Interviewer: The target is putative xanthine dehydrogenase subunit A: MTGTFFDLDPLMTAEAWRKGGRDVAIATVIETWGSAPRPAGSHLVIDRDGNFEGSVSGGCVEGAVIAEALDVIADGQAKMLEFGVADETAWRVGLSCGGRIRVYVERLD

The starting nanobody is: QLQLVESGGGLVQAGGSMRLSCAASRNVDLNYEGWHRQAPGKQRELVAKIYYDEPSYADSVKGRFTISRDNTKNTVYLQMNSLKVEDTAVYYCAAFEAEERRFYWGQGTQVTVSS

Here is the predicted structure of the unmutated complex.
């Protein structure tokens, strides 16, 4: 189904990468509090080399999520991650991420 | 665009110490910096990271390794003490640049711990 907004589905990317033989993890925003920049159900798809598609935070936490996803790819143990960024810390990197998010990272088998 | 250049690797006896450096080619704000390692026959694993000025460590290195940053030199360090043969690996630095939405890797530096 299509509407007035068309977005590339990160899960389609994940499937394509797996069919191509790449090792892949999927990070999913499970829960948000406050002014979190991406809604629950947002995805980030990561391969073993740190290539990625999608977004969980618009830049705030992607680096940390990618780094954790590499370990998830390696050992297959899913992780539940929580991030909260103080306004002062977010302002230093040019982001306004006053919210908290919970992100689930799992290997795609 | 951004280049990460590691240095400081080499051969060291078990129980010894070594400091790795990772210099970034530009002065940019990075919201993730980390060290990863790949031992022979294993996949790359996270060793230590700085995320918004907060360091954290893999359990296997806690108390022995320290990550730090010198912003005036655009350089991240990994101080490795009480080295074990199991620490033998190629060590890679990594960084995430939020503005470019890019994850960068260094070329790696070999650390070999002999017994």
């Amino acid at each position: 189904m299509t509407g007035t907004f068309f977005d590339l589905d990160p899960l389609m990317t994940a499937e394509a990468w797996r069919k191509g033989g790449r090792d892949v993890a999927i990070a999913t925003v499970i829960e948000t509090w406050g002014s979190a920049p991406r809604p629950a159900g947002s995805h980030l798809v990561i391969d073993r080399d740190g290539n990625f598609e999608g977004s969980v935070s618009g830049g705030c936490v992607e680096g940390a999520v990618i780094a954790e996803a590499l370990d998830v790819i390696a050992d297959g143990q899913a992780k539940m991650l929580e991030f909260g960024v103080a306004d002062e810390t977010a302002w230093r990197v040019g982001l306004s991420c006053g919210g908290r998010i919970r992100v689930y990272v799992e290997r795609l088998d | 665009q951004l280049q990460l250049v590691e240095s400081g690797g080499g051969l060291v006896q078990a129980g010894g110490s070594m400091r790795l450096s990772c210099a970034a080619s530009r002065n940019v704000d990075l919201n993730y910096e980390g060290w990863h390692r790949q031992a022979p026959g294993k996949q790359r694993e996270l060793v230590a990271k700085i995320y918004y000025d907060e360091p954290s460590y893999a359990d296997s290195v806690k108390g022995r390794f320290t990550i730090s940053r010198d912003n005036t030199k655009n350089t991240v360090y990994l101080q490795m003490n009480s080295l074990k043969v199991e620490d033998t690996a190629v060590y890679y630095c990594a960084a995430f640049e939020a503005e470019e939405r890019r994850f960068y890797w260094g070329q790696g530096t070999q650390v070999t711990v002999s017994s």

Designer: All structures and binding outcomes here are computed predictions, not laboratory measurements.

Interviewer: Numbering each chain sequentially, the first trial changes binder Phe103 to Leu in CDR3, where the ring rests on target Gly63 and Ile66. What happens?

Designer: The edit is predicted to destabilize the complex severely. No reliable pose emerges, perhaps because leucine cannot cover that helix as a flat ring does.

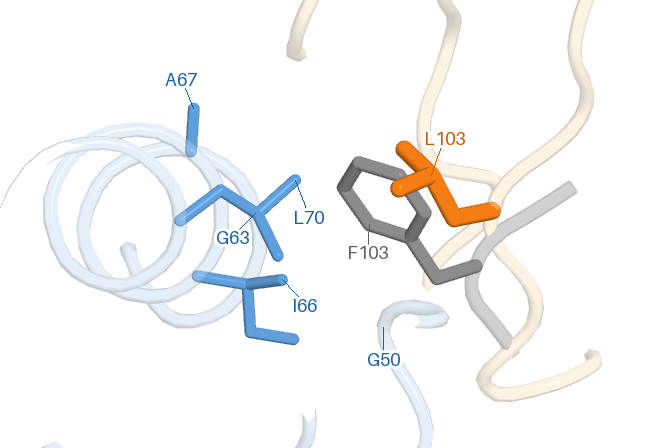
Phe103 to Leu, with the old side chain gray, the new one orange, and target residues including Gly63 and Ile66 blue. Throughout, dashed lines are the polar contacts of just the one model drawn; only those that persist from model to model count as bonds in the text.

Interviewer: What about Ala98 to Val in CDR3? Alanine just grazes target Gly59.

Designer: It is predicted to be harmless, without benefit, and isn't kept. Valine finds no lasting contact, which may explain the indifference.

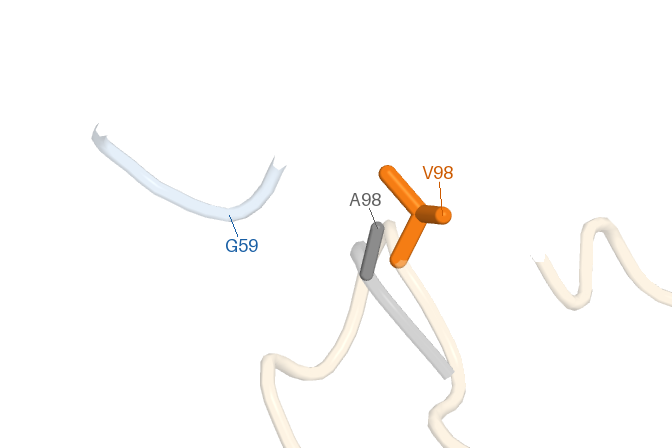
Ala98 to Val beside target Gly59.

Interviewer: Take Tyr52 to Trp, Phe96 to Tyr, Ala98 to Tyr and Phe103 to Val. CDR2's Tyr52 touches target Val93, while CDR3's Phe96 covers target Phe52, Glu62, Gly63 and Ile66.

Designer: Together they are predicted to be very harmful, leaving no dependable pose. Altering both CDR3 rings could be responsible, though no edit is isolated.

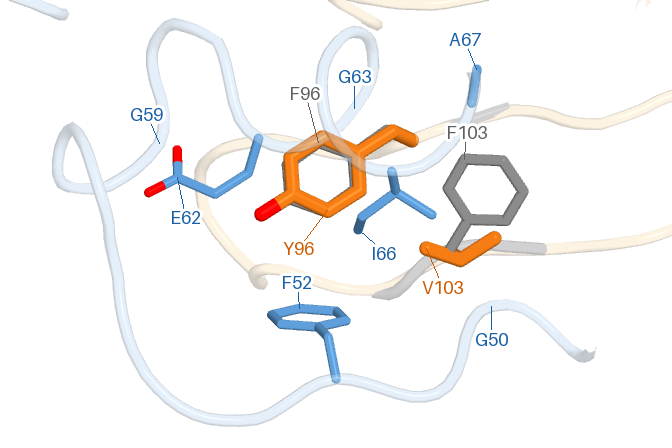
Phe96 to Tyr and Phe103 to Val, overlaid on the parent pose near target Phe52, Gly63 and Ile66.

Interviewer: And Asn31 to Gln, Tyr51 to Met, Asp53 to Trp and Arg101 to Gly?

Designer: CDR1's Asn31 hydrogen-bonds to the target backbone at Gly59 and Cys60. CDR2's Tyr51 also bonds to Cys60 and touches target Val61, Ala64 and Phe83. Asp53 has no steady partner, and Arg101 engages target Phe52 and Gly54. The set is predicted to destabilize the complex. In a shifted pose, Gln31 adds backbone bonds, but Met51 keeps only Ala64 and Gly101 merely brushes target Phe52. Lost packing may outweigh the gains.

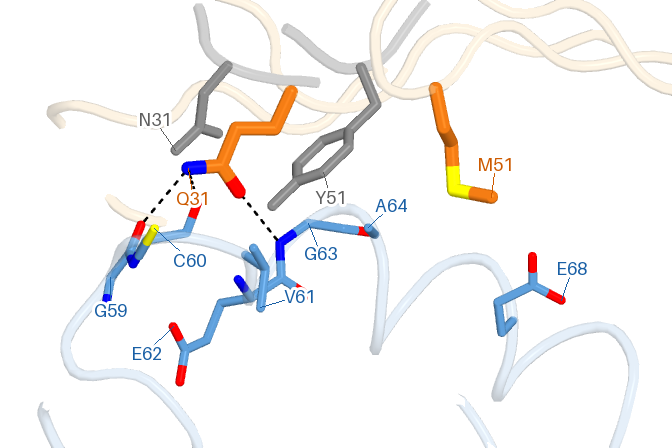
Asn31 to Gln and Tyr51 to Met, with target Gly59 through Ala64.

Interviewer: How do Asn31 to Ser, Tyr51 to Lys, Tyr52 to Phe and Phe103 to Arg fare, all at contacts we've met?

Designer: They are predicted to be highly harmful, and the binder cannot be placed confidently. Putting charges against largely nonpolar patches is a plausible cause.

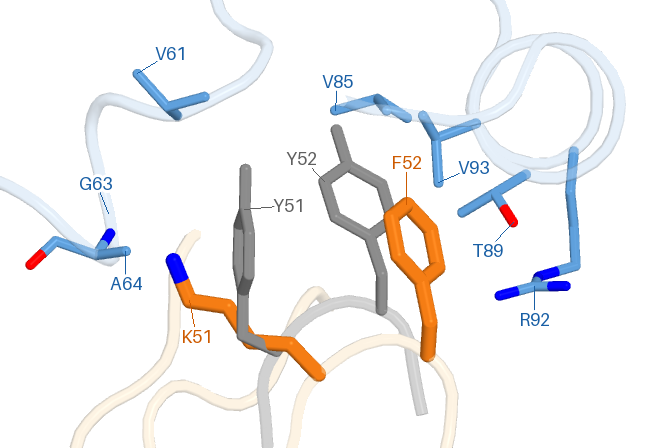
Tyr51 to Lys and Tyr52 to Phe, overlaid on the parent pose near target Val61, Ala64 and Val93.

Interviewer: Consider Tyr32 to Trp, Asp53 to Ile, Phe96 to Leu and Phe103 to Ser. CDR1's Tyr32 lies across target Gly63, Ala64 and Ala67.

Designer: This is predicted to destabilize the complex greatly. The pose is uncertain, possibly because all three rings over target Gly63 change at once.

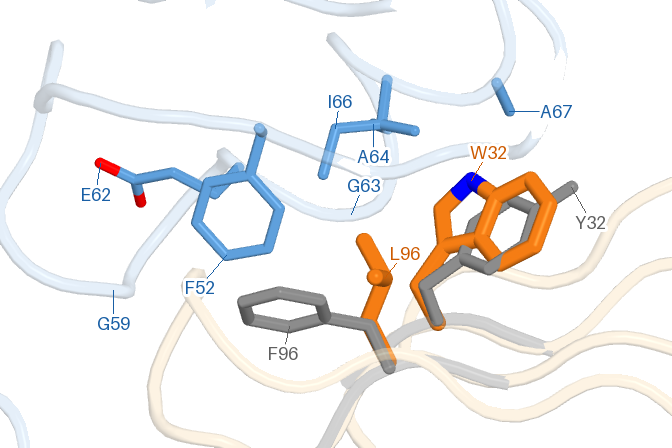
Phe96 to Leu and Tyr32 to Trp, overlaid on the parent pose around target Gly63, Ile66 and Ala67.

Interviewer: What of Tyr51 to Leu alone, where tyrosine bonds to target Cys60 and meets Val61, Ala64 and Phe83?

Designer: It is predicted to stabilize the complex greatly, and joins the parent sequence. Leucine keeps Ala64 and Phe83 but gives up Val61 and the hydrogen bond. The contacts alone don't explain the gain; a compact hydrophobic side chain may simply fit this nonpolar patch better.

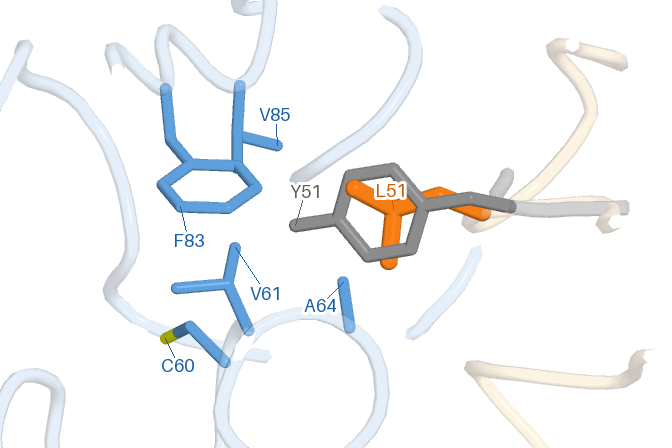
Tyr51 to Leu among target Cys60, Val61, Ala64 and Phe83.

Interviewer: Next come Val28 to Ala, Tyr32 to Phe, Asp53 to Glu and Ala98 to Val. In this parent, Val28 lacks a steady partner, Asp53 forms a salt bridge with target Arg92, and Ala98 grazes target Gly59 and Leu95.

Designer: The combination is predicted to be very harmful. The binder shifts, none of the new residues holds a contact, and Asn31 loses its backbone bonds. Which edit causes the shift is unclear.

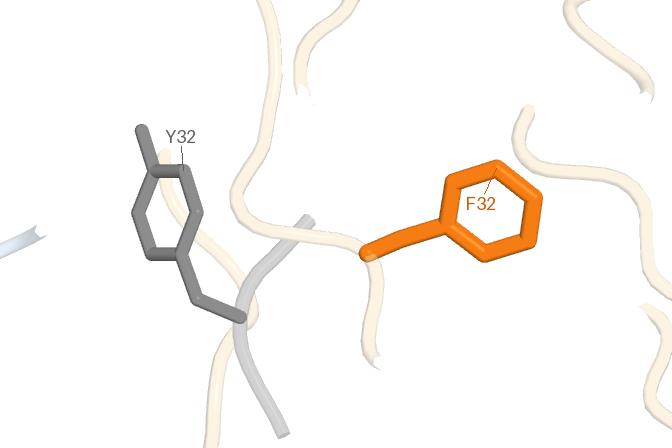
Tyr32 to Phe, with the old binder overlaid on the new pose and no target residue near enough to draw.

Interviewer: And Tyr32 to Phe by itself, over target Gly63, Ala64 and Ala67?

Designer: That is predicted to be harmless, and the parent sequence stays unchanged. The same contacts persist, suggesting the hydroxyl is dispensable.

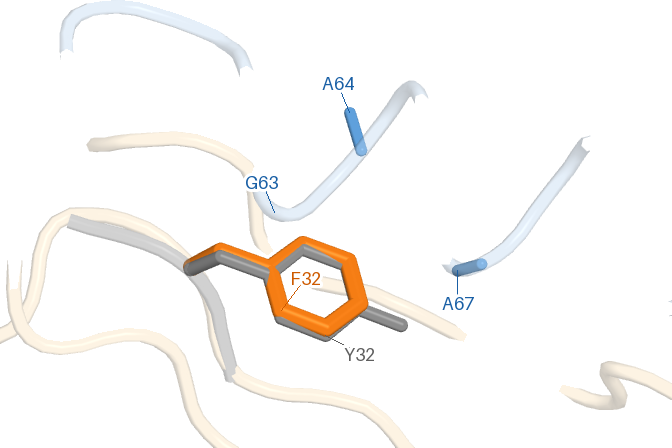
Tyr32 to Phe against target Gly63, Ala64 and Ala67.

Interviewer: What about Asn31 to Leu, Tyr32 to Thr, Arg102 to Lys and Phe103 to Ser? Only CDR3's Arg102 starts without a steady contact.

Designer: They are predicted to destabilize the complex severely, with no trustworthy pose. Removing two rings and a hydrogen-bonding amide probably takes away too much.

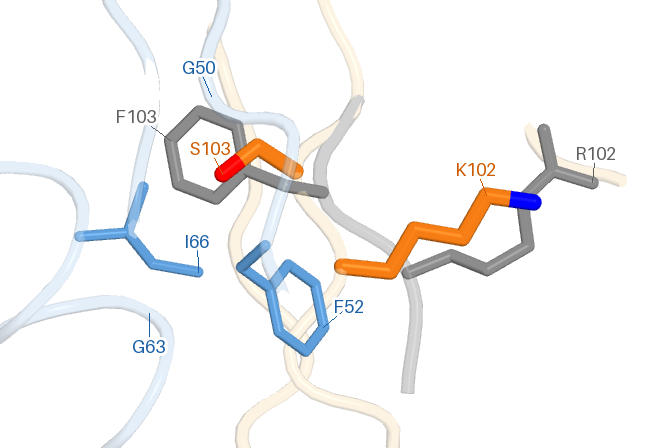
Phe103 to Ser and Arg102 to Lys, overlaid on the parent pose near target Phe52, Gly63 and Ile66.

Interviewer: Another trial combines Asp29 to Asn, Tyr32 to Phe, Ala98 to Val and Arg102 to Lys. CDR1's Asp29 has no regular partner either.

Designer: These are predicted to be helpful, and all four enter the parent sequence. Asn29 touches target Val93 and bonds to its backbone, while Val98 meets target Val93 and Leu95. Phe32 keeps its helix contacts, Lys102 skims target Phe52, and Leu51 picks up target Val61. The added hold around Val93 may explain the gain, but no single edit can be credited.

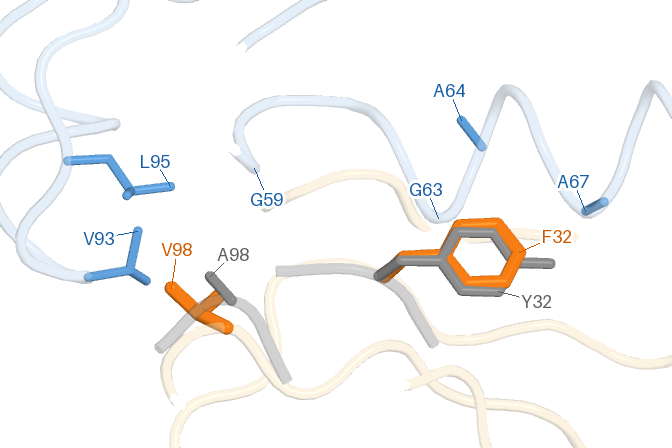
Tyr32 to Phe and Ala98 to Val, with target Gly63, Ala64, Ala67, Val93 and Leu95.

Interviewer: Then Asn31 to Trp, Asp53 to Ala, Val98 to Asp and Phe103 to Tyr? Their target partners include Cys60, Arg92, Leu95 and Ile66, respectively.

Designer: The set is predicted to be harmful. Tyr103 stays on the helix and adds target Ala67, but Trp31 trades the backbone bonds for target Val93, the salt bridge disappears, and Asp98 only brushes target Gly59. Those losses probably add up.

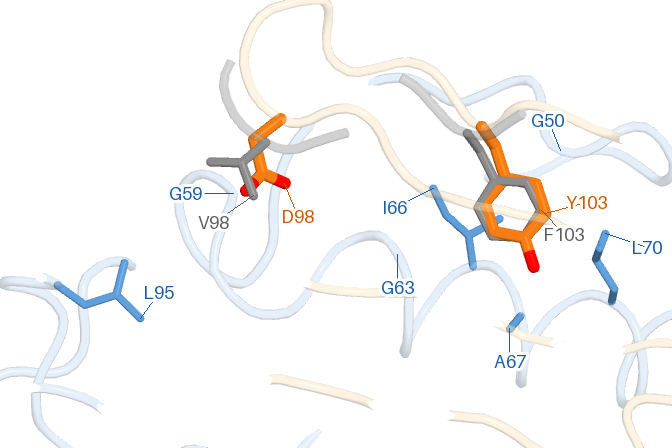
Phe103 to Tyr and Val98 to Asp near target Gly59, Ile66, Ala67 and Leu95.

Interviewer: What does Phe32 to Val do on target Gly63, Ala64 and Ala67?

Designer: It is predicted to destabilize the complex sharply. Valine touches the same residues, yet Asn31 loses its backbone bonds and Asn29 its packing against target Val93. The ring may help position the rest of CDR1.

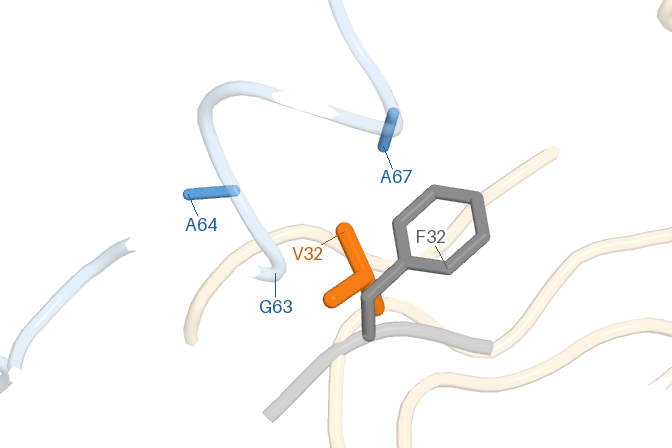
Phe32 to Val by target Gly63, Ala64 and Ala67, with the old binder overlaid on the new pose.

Interviewer: And Asp53 to Glu, at the salt bridge with target Arg92?

Designer: The edit is predicted to be harmless, though it isn't carried forward. Glutamate holds no steady contact, so the bridge seems to contribute little.

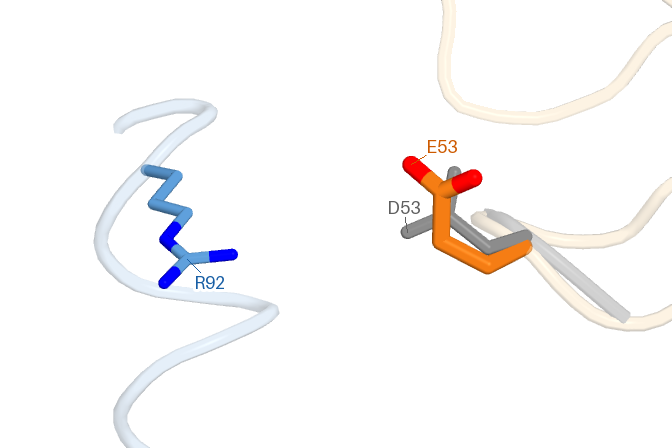
Asp53 to Glu with target Arg92.

Interviewer: Consider Asn29 to Val, Asn31 to His, Leu51 to Val and Phe96 to Gln. Both asparagines bond to target backbone, and the other two lie against the helix.

Designer: This is predicted to be severely harmful. No convincing pose remains, perhaps because hydrogen bonding and hydrophobic packing suffer together.

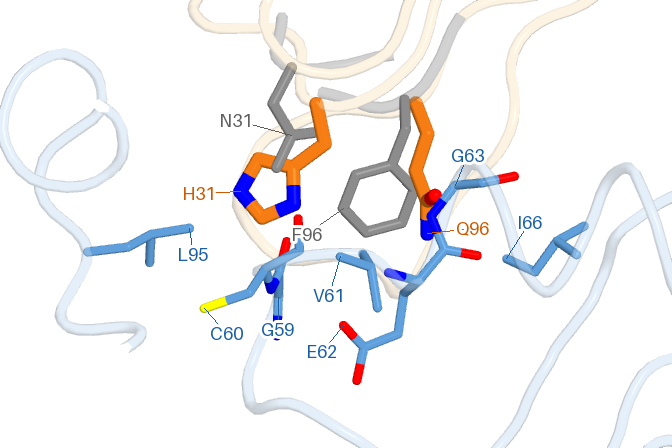
Phe96 to Gln and Asn31 to His, overlaid on the parent pose near target Gly59, Cys60, Glu62 and Ile66.

Interviewer: How about Asn29 to Asp, Leu51 to Phe, Tyr52 to Phe and Val98 to Thr? Binder Tyr52 now bonds to target Cys60's backbone and touches Cys60, Val85 and Thr89.

Designer: They are predicted to destabilize the complex greatly. Phe51 adds target Cys60, but binder Phe52 lacks the hydrogen bond and rests on Cys60 and Val93. Asp29 and Thr98 disengage, so a looser hold around target Val93 and Leu95 may contribute.

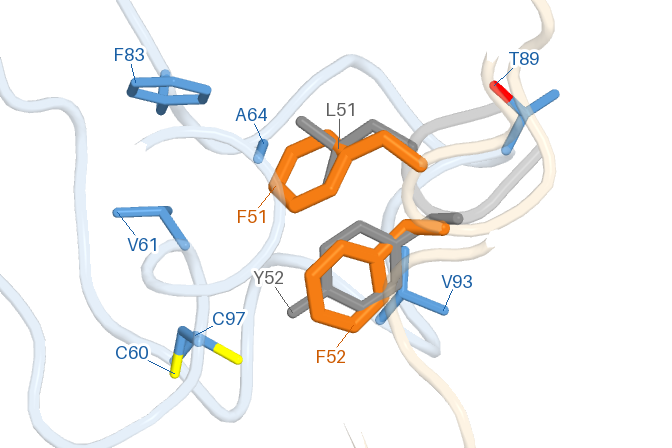
Tyr52 to Phe and Leu51 to Phe among target Cys60, Val61, Phe83 and Val93.

Interviewer: What about Asn31 to Arg alone, where the amide bonds to target Gly59 and Cys60?

Designer: It is predicted to be very harmful, with no reliable placement. Long, charged arginine probably cannot fit where the short amide meets the backbone.

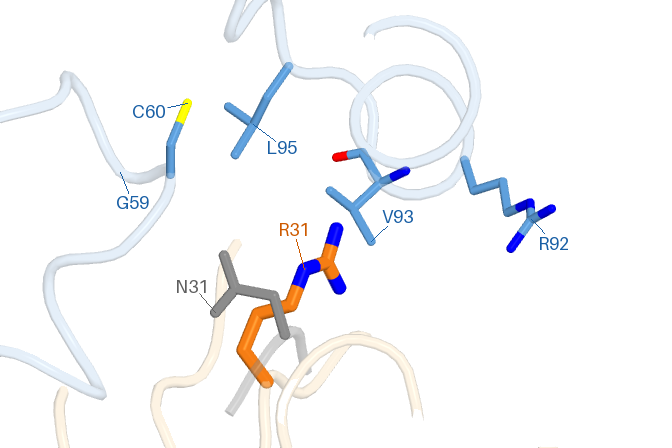
Asn31 to Arg, overlaid on the parent pose near target Gly59, Cys60 and Arg92.

Interviewer: And Asn31 to Thr, at those same bonds?

Designer: This too is predicted to destabilize the complex severely. Threonine touches target Val93 instead, while Val98 loses that contact. Its hydroxyl apparently cannot reproduce the amide's reach and geometry.

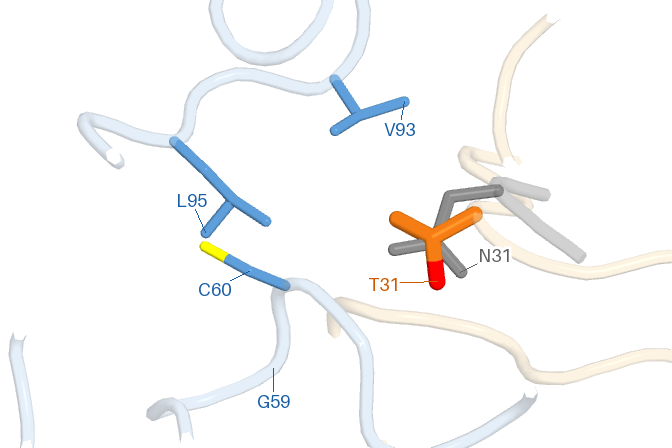
Asn31 to Thr with target Gly59, Cys60, Val93 and Leu95.

Interviewer: Which design comes out best overall?

Designer: The one carrying Asp29 to Asn, Tyr32 to Phe, Tyr51 to Leu, Ala98 to Val and Arg102 to Lys, predicted to form a far more stable complex than the start: QLQLVESGGGLVQAGGSMRLSCAASRNVNLNFEGWHRQAPGKQRELVAKILYDEPSYADSVKGRFTISRDNTKNTVYLQMNSLKVEDTAVYYCAAFEVEERKFYWGQGTQVTVSS

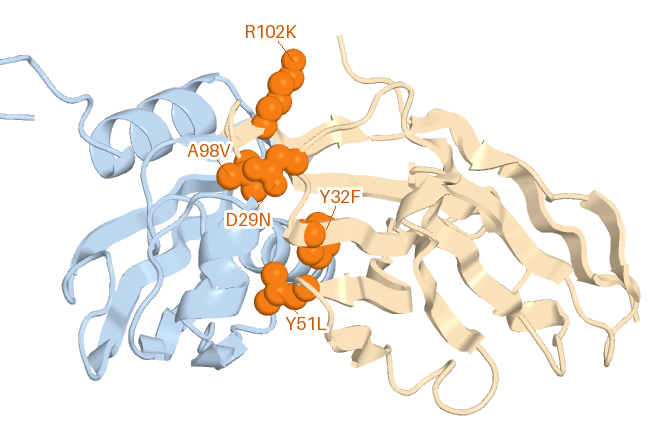
The final complex, with the target pale blue, the binder pale orange, and side chains that differ from the start as orange spheres.

Interviewer: So what does this target want from a binder?

Designer: The predictions favor aromatic rings at binder positions 32, 96 and 103, covering the target helix around Gly63, although 96 is never edited alone. They favor asparagine at 31 for the target backbone at Gly59 and Cys60, and leucine at 51 against target Val61, Ala64 and Phe83. Asn29 and Val98 near target Val93 are favored as part of a group, while the salt bridge at binder position 53 looks optional. They argue against shrinking the rings, replacing Asn31, or putting charges on the nonpolar contacts.